Client: My target is a polymerase beta nucleotidyltransferase domain-containing protein from Campylobacterales: MSESTIIDTLKQIKERYHLPELYLFGSYAKHTNHAKSDIDVAVKLEKTDAFLLIRVMQEIQERLNVKVDLVQLRDRMNPYLKKTILEEGIRV

The starting design is an antibody Fv: VH: QVQLVQSGAEVKKPGASVKVSCKAFGYGVSLRRIHWVRQAPGQGLEWVGWILPITGETNYAQKFQGRVTMTRDTSISTAYMELSRLRSDDTAVYYCARRTFSFSEGQFRAYWGQGTMVTVSS VL: DIQMTQSPSSVSASVGDRVTIACRASQSIDSFLNWYQQRPGKAPQLLIYAASSLVSGVPSRFSGSGSGTDFTLTINSLQPEDFATYYCQQMDGFPRTFGGGTKLEIK

Co-folded model of the target and the binder:
């Protein structure tokens, strides 16, 4: 599965759920016997909504057939991680 | 396991160019910035720049603007750094490096290539 | 560019000693600072990120502290494998910049 397919799918999901910001970061593992997530995604929400996060994560996993770690981008998150996401992530 | 493997040592004359490769194993190269850092013999570390392979976007230290070109070939998980108009003070070991974050471990890790010695001498 | 000043440039010490290495940034970098260890002939290895967070597998005798402009790396009981060169690096902006290094030598 190509990186462009991942990005196009994330764009569609960003639009479907009206997400203000969506970032692809973290490691992308080629399909191996690997127990960890294949994709790491950060999402900015208008307000904290755990059900929305779960729904977004599930749709990404279903569309791409991969395991996803999804984190909410927050003002009160670890500042080193936040800086890494904003500076080194791929904004979709 | 993530591993970065670089091309072999190069000996060049002043005025020539050198192109160093950095191939990623274990994970794809496209989605992470690849940084290039050099170290002259007996000296400290100096950041050259980065490339984001999926877009081709680059950021170079001002000292290298106009002489460095970073490229990639995502189909073979390889990044490249080319330095032109070489001079003797470009003699250094050139490293590629990248960082990853694991949410399950809550940890950053850094991976470095083994280094490529570039010697510029007449 | 953010300048990183590292001191001392070298230290002679014995196994079992406590060593402290300082790093100062020319402007506030909050806690966006890494420490690297480089053994002779090897690539650098990340020891500490975010000023004080130990990388998994790094011995607990290593610690980092500081924020803003002043940072320290401490090794509480030197082991033979700790004799290396140590570099700080700011992660606040581009270009990324390193301290000049501190060579830790066996006495």
């Amino acid at each position: 599965m190509s990186e462009s397919t991942i990005i196009d799918t994330l764009k569609q999901i960003k639009e479907r759920y009206h997400l203000p910001e969506l970032y692809l970061f973290g490691s992308y593992a080629k399909h191996t016997n690997h127990a960890k997530s294949d994709i790491d995604v950060a999402v900015k929400l208008e307000k904290t909504d755990a059900f929305l996060l779960i729904r977004v994560m599930q749709e990404i996993q279903e569309r791409l057939n991969v395991k996803v770690d999804l984190v909410q981008l927050r003002d009160r998150m670890n500042p080193y991680l936040k800086k890494t996401i904003l500076e080194e992530g791929i904004r979709v | 396991q993530v591993q970065l493997v670089q091309s072999g040592a190069e000996v060049k004359k002043p005025g020539a160019s050198v192109k160093v490769s950095c191939k990623a194993f274990g994970y794809g190269v496209s989605l992470r910035r690849i940084h290039w850092v050099r170290q002259a013999p007996g000296q400290g570390l100096e950041w050259v720049g980065w490339i984001l392979p999926i877009t081709g976007e680059t950021n170079y230290a001002q000292k290298f603007q106009g002489r460095v070109t970073m490229t990639r070939d995502t189909s073979i998980s390889t990044a490249y750094m080319e330095l032109s108009r070489l001079r003797s003070d470009d003699t250094a070991v050139y490293y590629c490096a990248r960082r990853t974050f694991s949410f399950s471990e809550g940890q950053f890790r850094a991976y470095w290539g083994q280094g490529t010695m570039v010697t510029v001498s007449s | 560019d953010i300048q990183m000043t590292q001191s001392p440039s070298s230290v002679s010490a014995s196994v079992g000693d406590r060593v402290t290495i300082a790093c100062r940034a020319s402007q506030s970098i909050d806690s966006f600072l890494n420490w690297y260890q480089q053994r002779p002939g090897k690539a650098p290895q990340l020891l500490i990120y975010a000023a004080s967070s130990l990388v998994s597998g790094v011995p607990s005798r290593f610690s980092g502290s500081g924020s803003g402009t002043d940072f320290t790396l401490t090794i509480n009981s030197l082991q033979p494998e700790d004799f290396a060169t140590y570099y700080c690096q700011q992660m606040d902006g581009f270009p990324r910049t390193f301290g000049g290094g501190t060579k830790l030598e066996i006495k």

How does it sit on the target?

Consultant: The structures and outcomes here are all computed, with nothing measured in a lab. Numbering runs sequentially along each chain and follows no antibody scheme.

In CDR-H1, heavy-chain L31 nestles among target E3, L24, Y28 and I90. In CDR-H3, heavy-chain F103 lies against target F25, D40, D69 and V71. Light-chain F32, N34 and Y49 gather around Y80 on a target helix. Nearby, light-chain D92 forms a salt bridge with target K83, light-chain R96 with target E87 and E88, and heavy-chain R99 with target E88.

Client: Taking that as the parent, the best design so far, what do heavy-chain Y27->L and L31->F do?

Consultant: The pair is computed to be neutral, so the parent stays. Heavy-chain position 27 trades target Y28 for S27. The phenylalanine keeps the old leucine's neighbors and adds target I6, while heavy-chain R32 loses its hydrogen bond to the target G26 backbone. Gains and losses may cancel.

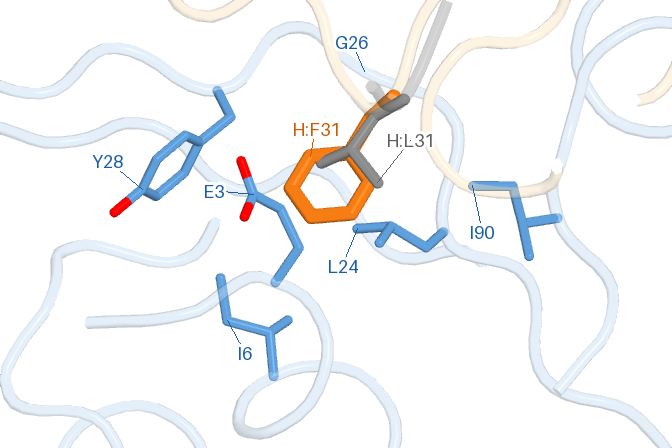
Heavy-chain L31->F, with the old side chain gray, the new one orange, and target residues including E3, I6, L24, Y28 and I90 blue. Here and below, any dashes link polar atoms that lie close in one sampled model; some don't hold up in repeat predictions, and the text doesn't count them.

Client: What about heavy-chain S30->N with R32->Q?

Consultant: This design is computed to be strongly favorable and becomes the parent. Where serine simply hydrogen-bonds to target E3, asparagine bonds through both side chain and backbone and also rests against it. The glutamine only grazes target G26 and S27, giving up the arginine's hydrogen bond. Elsewhere, heavy-chain F101 meets target F25, and the heavy-chain F103 backbone bonds to target D40. The fuller hold on E3 plausibly helps, but neither change is tested alone.

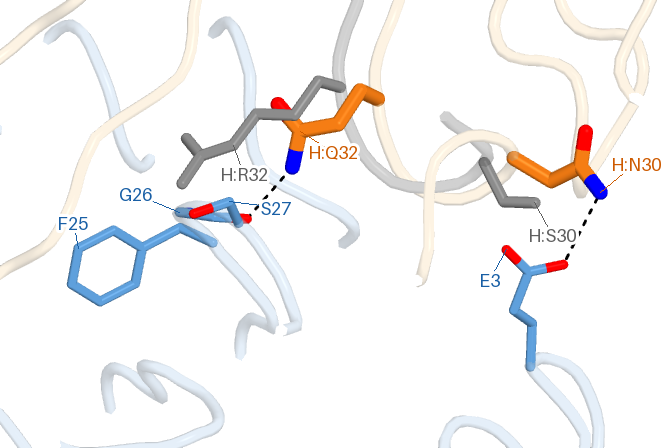
Heavy-chain S30->N and R32->Q beside target E3, F25, G26 and S27.

Client: And heavy-chain V29->D?

Consultant: It is computed to be unfavorable and is dropped. The backbone hydrogen bond to target E3 survives, but heavy-chain F103 loses its bond to target D40, and heavy-chain E105 its salt bridge with target K36. A carboxylate close to the acidic E3 may be repelled and shift the loops.

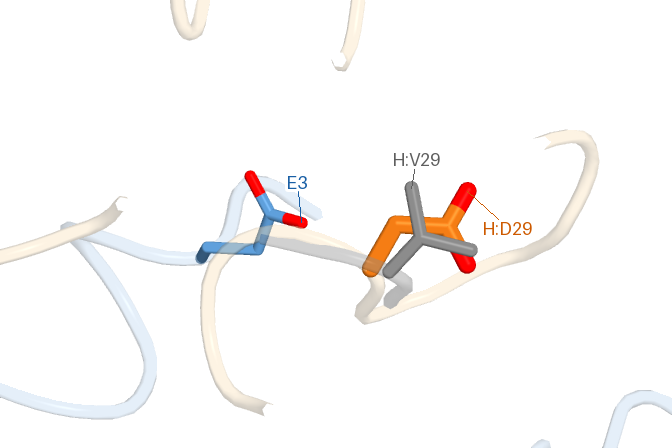
Heavy-chain V29->D next to target E3.

Client: How does light-chain D92->V fare?

Consultant: The change is computed to be unfavorable, so aspartate stays. Both residues hydrogen-bond to target K83 through the backbone, but valine cannot form the salt bridge. That missing charge pair is the likely cost.

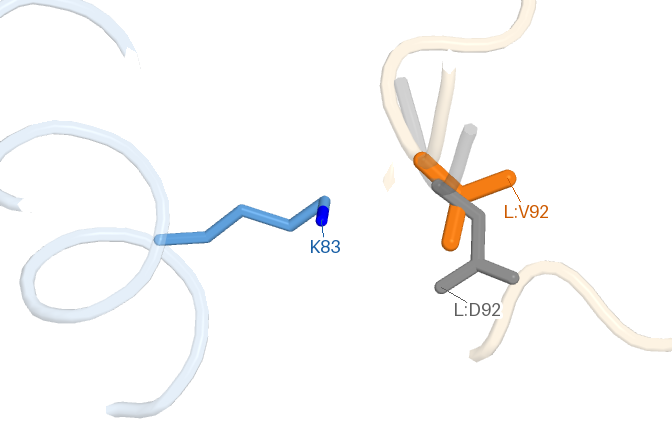
Light-chain D92->V with target K83.

Client: Suppose heavy-chain Q32->T comes with light-chain F32->E.

Consultant: Together they are computed to be unfavorable, and neither is kept. Threonine makes no lasting contact where glutamine brushes target G26 and S27. The glutamate still touches target Y80 and K83 but loses P79, and it offers less nonpolar surface than a ring. The salt bridge from heavy-chain E105 to target K36 also goes. Either change could be responsible.

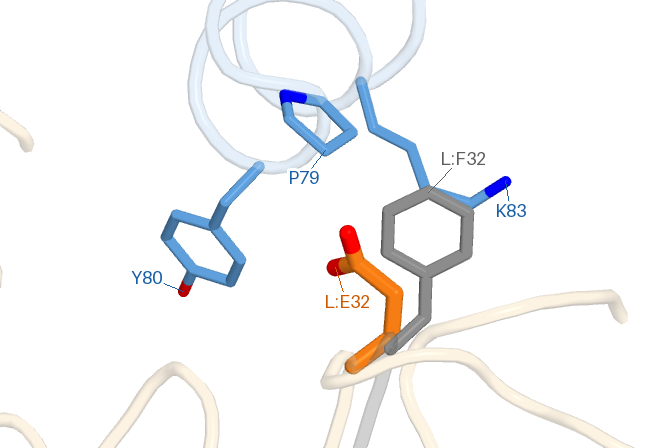
Light-chain F32->E against target P79, Y80 and K83.

Client: What happens with heavy-chain Q32->G and F103->L?

Consultant: The net effect is computed to be neutral, leaving the parent in place. Glycine gives up the glutamine's faint contacts. Leucine keeps the phenylalanine's partners, target D40, D69, V71 and L81, and adds F25, which the ring no longer reaches in this parent. Heavy-chain E105 again parts from target K36. Both changes could be harmless, or they could offset each other.

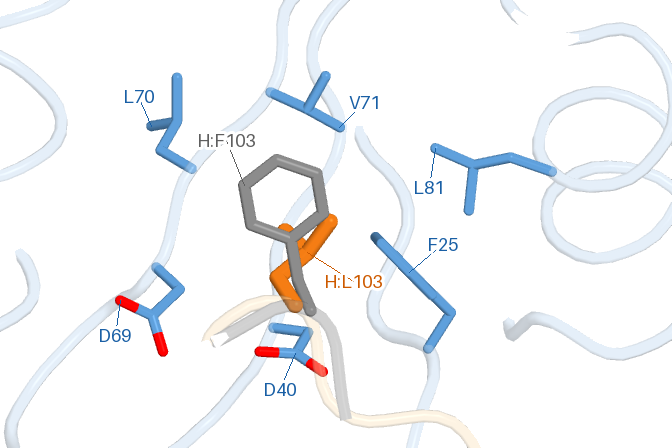
Heavy-chain F103->L among target F25, D40, D69, V71 and L81.

Client: Then heavy-chain Q32->G alone?

Consultant: By itself it is computed to be unfavorable, so glutamine remains. Only the glancing contact with target G26 and S27 disappears, which hardly explains the result. Glycine may leave the loop too flexible.

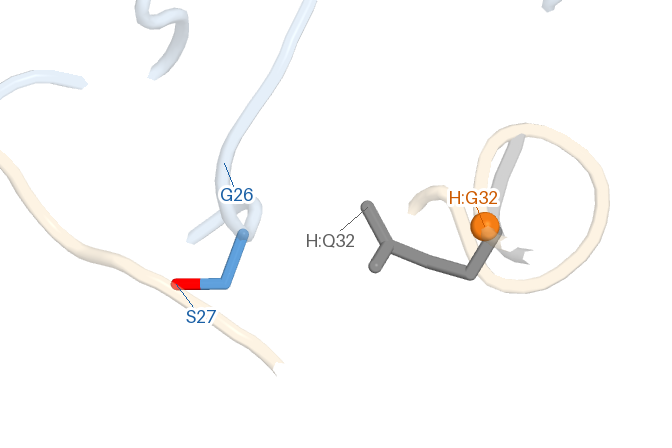
Heavy-chain Q32->G near target G26 and S27.

Client: And heavy-chain F103->L alone?

Consultant: That change is computed to be favorable and gives the new parent. Leucine retains target D40, D69 and V71, including the backbone bond to D40, and exchanges L81 for F25. Heavy-chain Q32 now bonds to the target S27 backbone and touches Y28, while light-chain F94 gains target E87. A smaller, branched hydrophobic side chain seems to fit these strands better, and the glycine probably masks that benefit in the paired design.

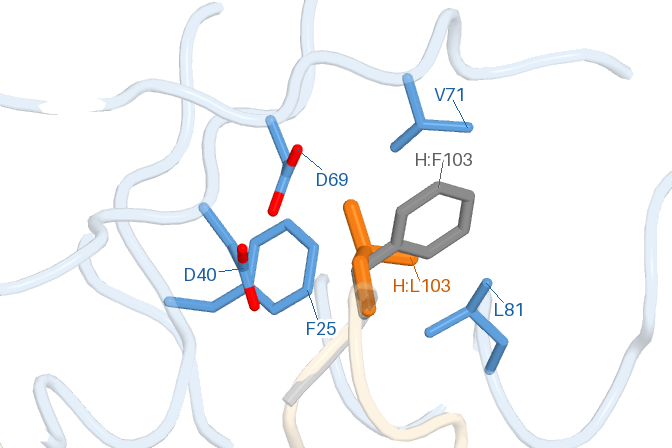
Heavy-chain F103->L facing target F25, D40, D69, V71 and L81.

Client: What comes of heavy-chain R33->S plus I54->R?

Consultant: The combination is computed to be strongly unfavorable and is set aside. In the parent, heavy-chain R33 lies along target E88 and bonds to the backbone of E88 and G89. The short serine manages only a hydrogen bond to E88. The new arginine touches target I90 where isoleucine touches E3, and heavy-chain L31 and Q32 lose contacts too. Lost reach at one site and added bulk and charge at the other may both matter.

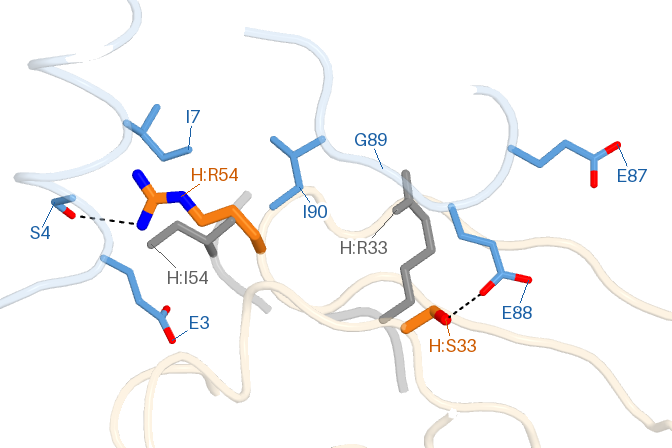
Heavy-chain R33->S and I54->R with target residues including E3, E88, G89 and I90.

Client: How about heavy-chain L31->Y and L52->D?

Consultant: These are computed to be unfavorable by a wide margin, so the parent stands. Tyrosine bonds to the backbone of target F25 and G26 but abandons the leucine's contacts with target E3, I7 and Y28. Heavy-chain V29 and N30 also lose hydrogen bonds to E3, suggesting a displaced loop. The aspartate scarcely reaches target I90, a nonpolar partner that should suit leucine better.

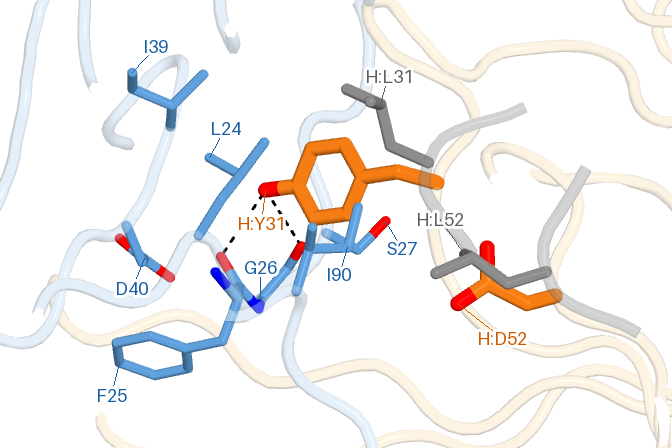
Heavy-chain L31->Y and L52->D near target L24, F25, G26 and I90.

Client: What of heavy-chain R33->K with L103->T?

Consultant: This design is computed to be unfavorable and is not carried forward. Lysine stays against target E88 but bonds to the backbone of E87 in place of E88 and G89. Threonine hydrogen-bonds to target D40 and touches D69, yet loses F25 and V71. It may be too small and polar to cover that hydrophobic patch.

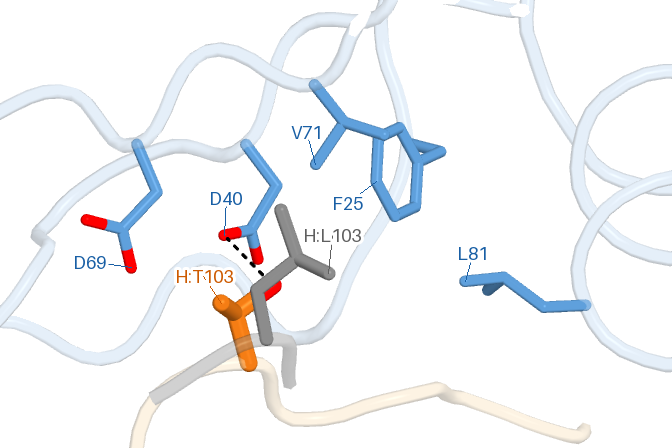
Heavy-chain L103->T beside target F25, D40, D69, V71 and L81.

Client: And heavy-chain L103->P?

Consultant: Proline is computed to be unfavorable, so leucine stays. It touches target F25 and D40 but no longer D69 or V71, and the backbone hydrogen bond to D40 is gone. Its short reach and lack of an amide hydrogen could account for those losses.

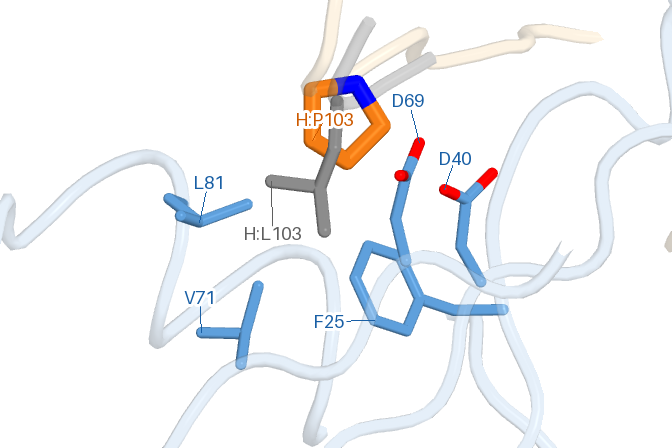
Heavy-chain L103->P with target F25, D40, D69, V71 and L81.

Client: What does heavy-chain R33->K do by itself?

Consultant: It is computed to be neutral, and the parent keeps arginine. Hydrogen bonding moves from the backbone of target E88 and G89 to that of E87, and heavy-chain R99 loses its salt bridge with E88. Another long, positive side chain apparently serves here, which points to the threonine as the liability in the earlier pair.

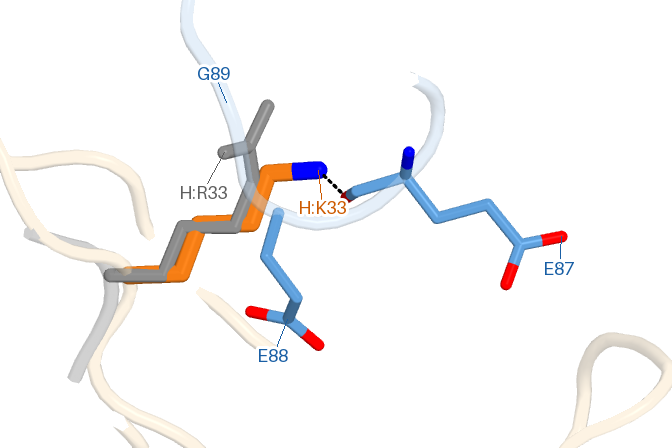
Heavy-chain R33->K alongside target E87, E88 and G89.

Client: How do heavy-chain Y27->W and R99->Y fare?

Consultant: The pair is computed to be favorable, and both enter the parent. Heavy-chain Y27 touches only target K30 at this stage, whereas tryptophan spreads across target I6, Y28, D38 and I39. The new tyrosine rests on target E88, giving up the arginine's salt bridge there and its hydrogen bond to target Y80. The heavy-chain G28 backbone also gains a bond to target E3. The broad indole ring may outweigh the lost polar contacts, though no design separates the changes.

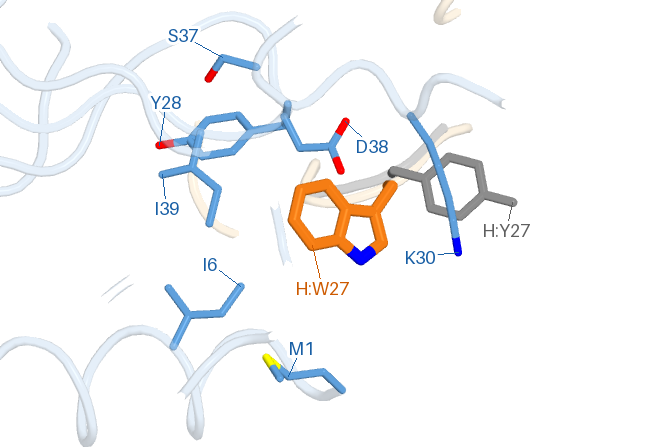
Heavy-chain Y27->W among target residues including I6, Y28, K30, D38 and I39.

Client: What about heavy-chain L52->Y and I54->Y?

Consultant: They are computed to be strongly unfavorable and are discarded. The tyrosines keep the old contacts, with target I90 and with target E3 and S4 respectively, and the second adds I7. However, heavy-chain L31 loses target I90, and hydrogen bonds vanish from heavy-chain G28 to target E3 and from heavy-chain R33 to target E87. The larger rings may crowd CDR-H1.

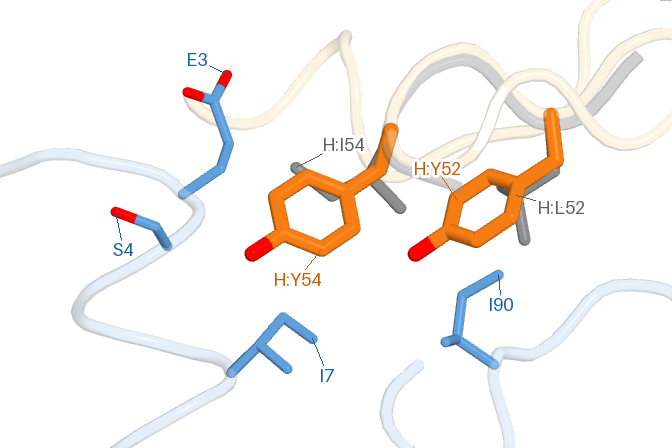
Heavy-chain L52->Y and I54->Y against target E3, S4, I7 and I90.

Client: And heavy-chain G28->F?

Consultant: That is computed to be neutral, so glycine is retained. The ring reaches target M1, E3, I6, Y28 and S37, but the glycine's backbone bond to E3 goes, as does the bond from heavy-chain Q32 to target G26. The extra packing seems only to repay the lost hydrogen bonds.

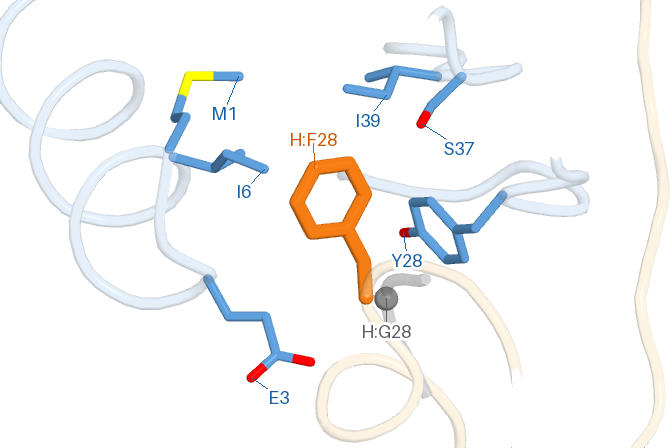
Heavy-chain G28->F near target M1, E3, I6, Y28 and S37.

Client: What happens with heavy-chain L31->V and light-chain N34->W?

Consultant: The result is computed to be sharply unfavorable, and the parent is unchanged. Valine keeps all the leucine's partners, and tryptophan, like asparagine, hydrogen-bonds to target Y80, so the local contacts don't explain the drop. Farther off, heavy-chain G28 loses its bond to target E3, and heavy-chain Y99 leaves target E88. The altered side-chain sizes may disturb the overall fit.

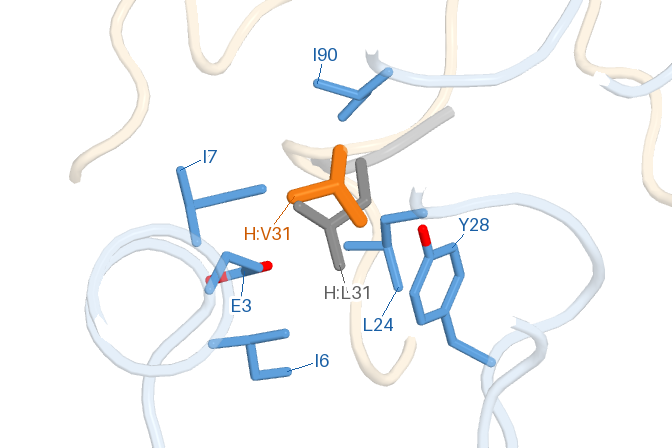
Heavy-chain L31->V amid target E3, I7, L24, Y28 and I90.

Client: Which design is best overall?

Consultant: The one carrying heavy-chain Y27->W, S30->N, R32->Q, R99->Y and F103->L, with the original light chain. It is computed to be strongly favorable relative to the start, and its interface is predicted with confidence: VH: QVQLVQSGAEVKKPGASVKVSCKAFGWGVNLQRIHWVRQAPGQGLEWVGWILPITGETNYAQKFQGRVTMTRDTSISTAYMELSRLRSDDTAVYYCARYTFSLSEGQFRAYWGQGTMVTVSS VL: DIQMTQSPSSVSASVGDRVTIACRASQSIDSFLNWYQQRPGKAPQLLIYAASSLVSGVPSRFSGSGSGTDFTLTINSLQPEDFATYYCQQMDGFPRTFGGGTKLEIK

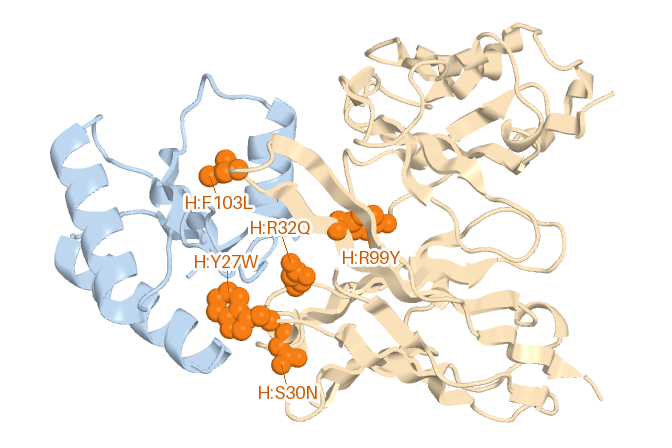
The whole final complex, with the target pale blue, the binder pale orange and the side chains that differ from the start as orange spheres.

Client: So what does this target want from a binder?

Consultant: Around target E3 and Y28, the predictions favor a CDR-H1 that combines hydrogen bonding with nonpolar packing. That means neutral amides at heavy-chain 30 and 32, leucine at 31 and a broad aromatic at 27, although most of this evidence comes from paired changes. Over target F25 and V71, they favor leucine at heavy-chain 103, with its backbone free to bond to target D40. Along the target helix, they favor an acid at light-chain 92 for K83, and accept arginine or lysine at heavy-chain 33 near E87 and E88. The best design also keeps light-chain F32 and N34 against target Y80.

They disfavor aspartate at heavy-chain 29, glycine at heavy-chain 32, and proline or probably threonine at heavy-chain 103. Designs that replace the aliphatic residues at heavy-chain 52 and 54 with charged or aromatic ones fare much worse, though always as paired changes. Added bulk appears to help predicted binding only where the hydrogen bonds to target E3 survive.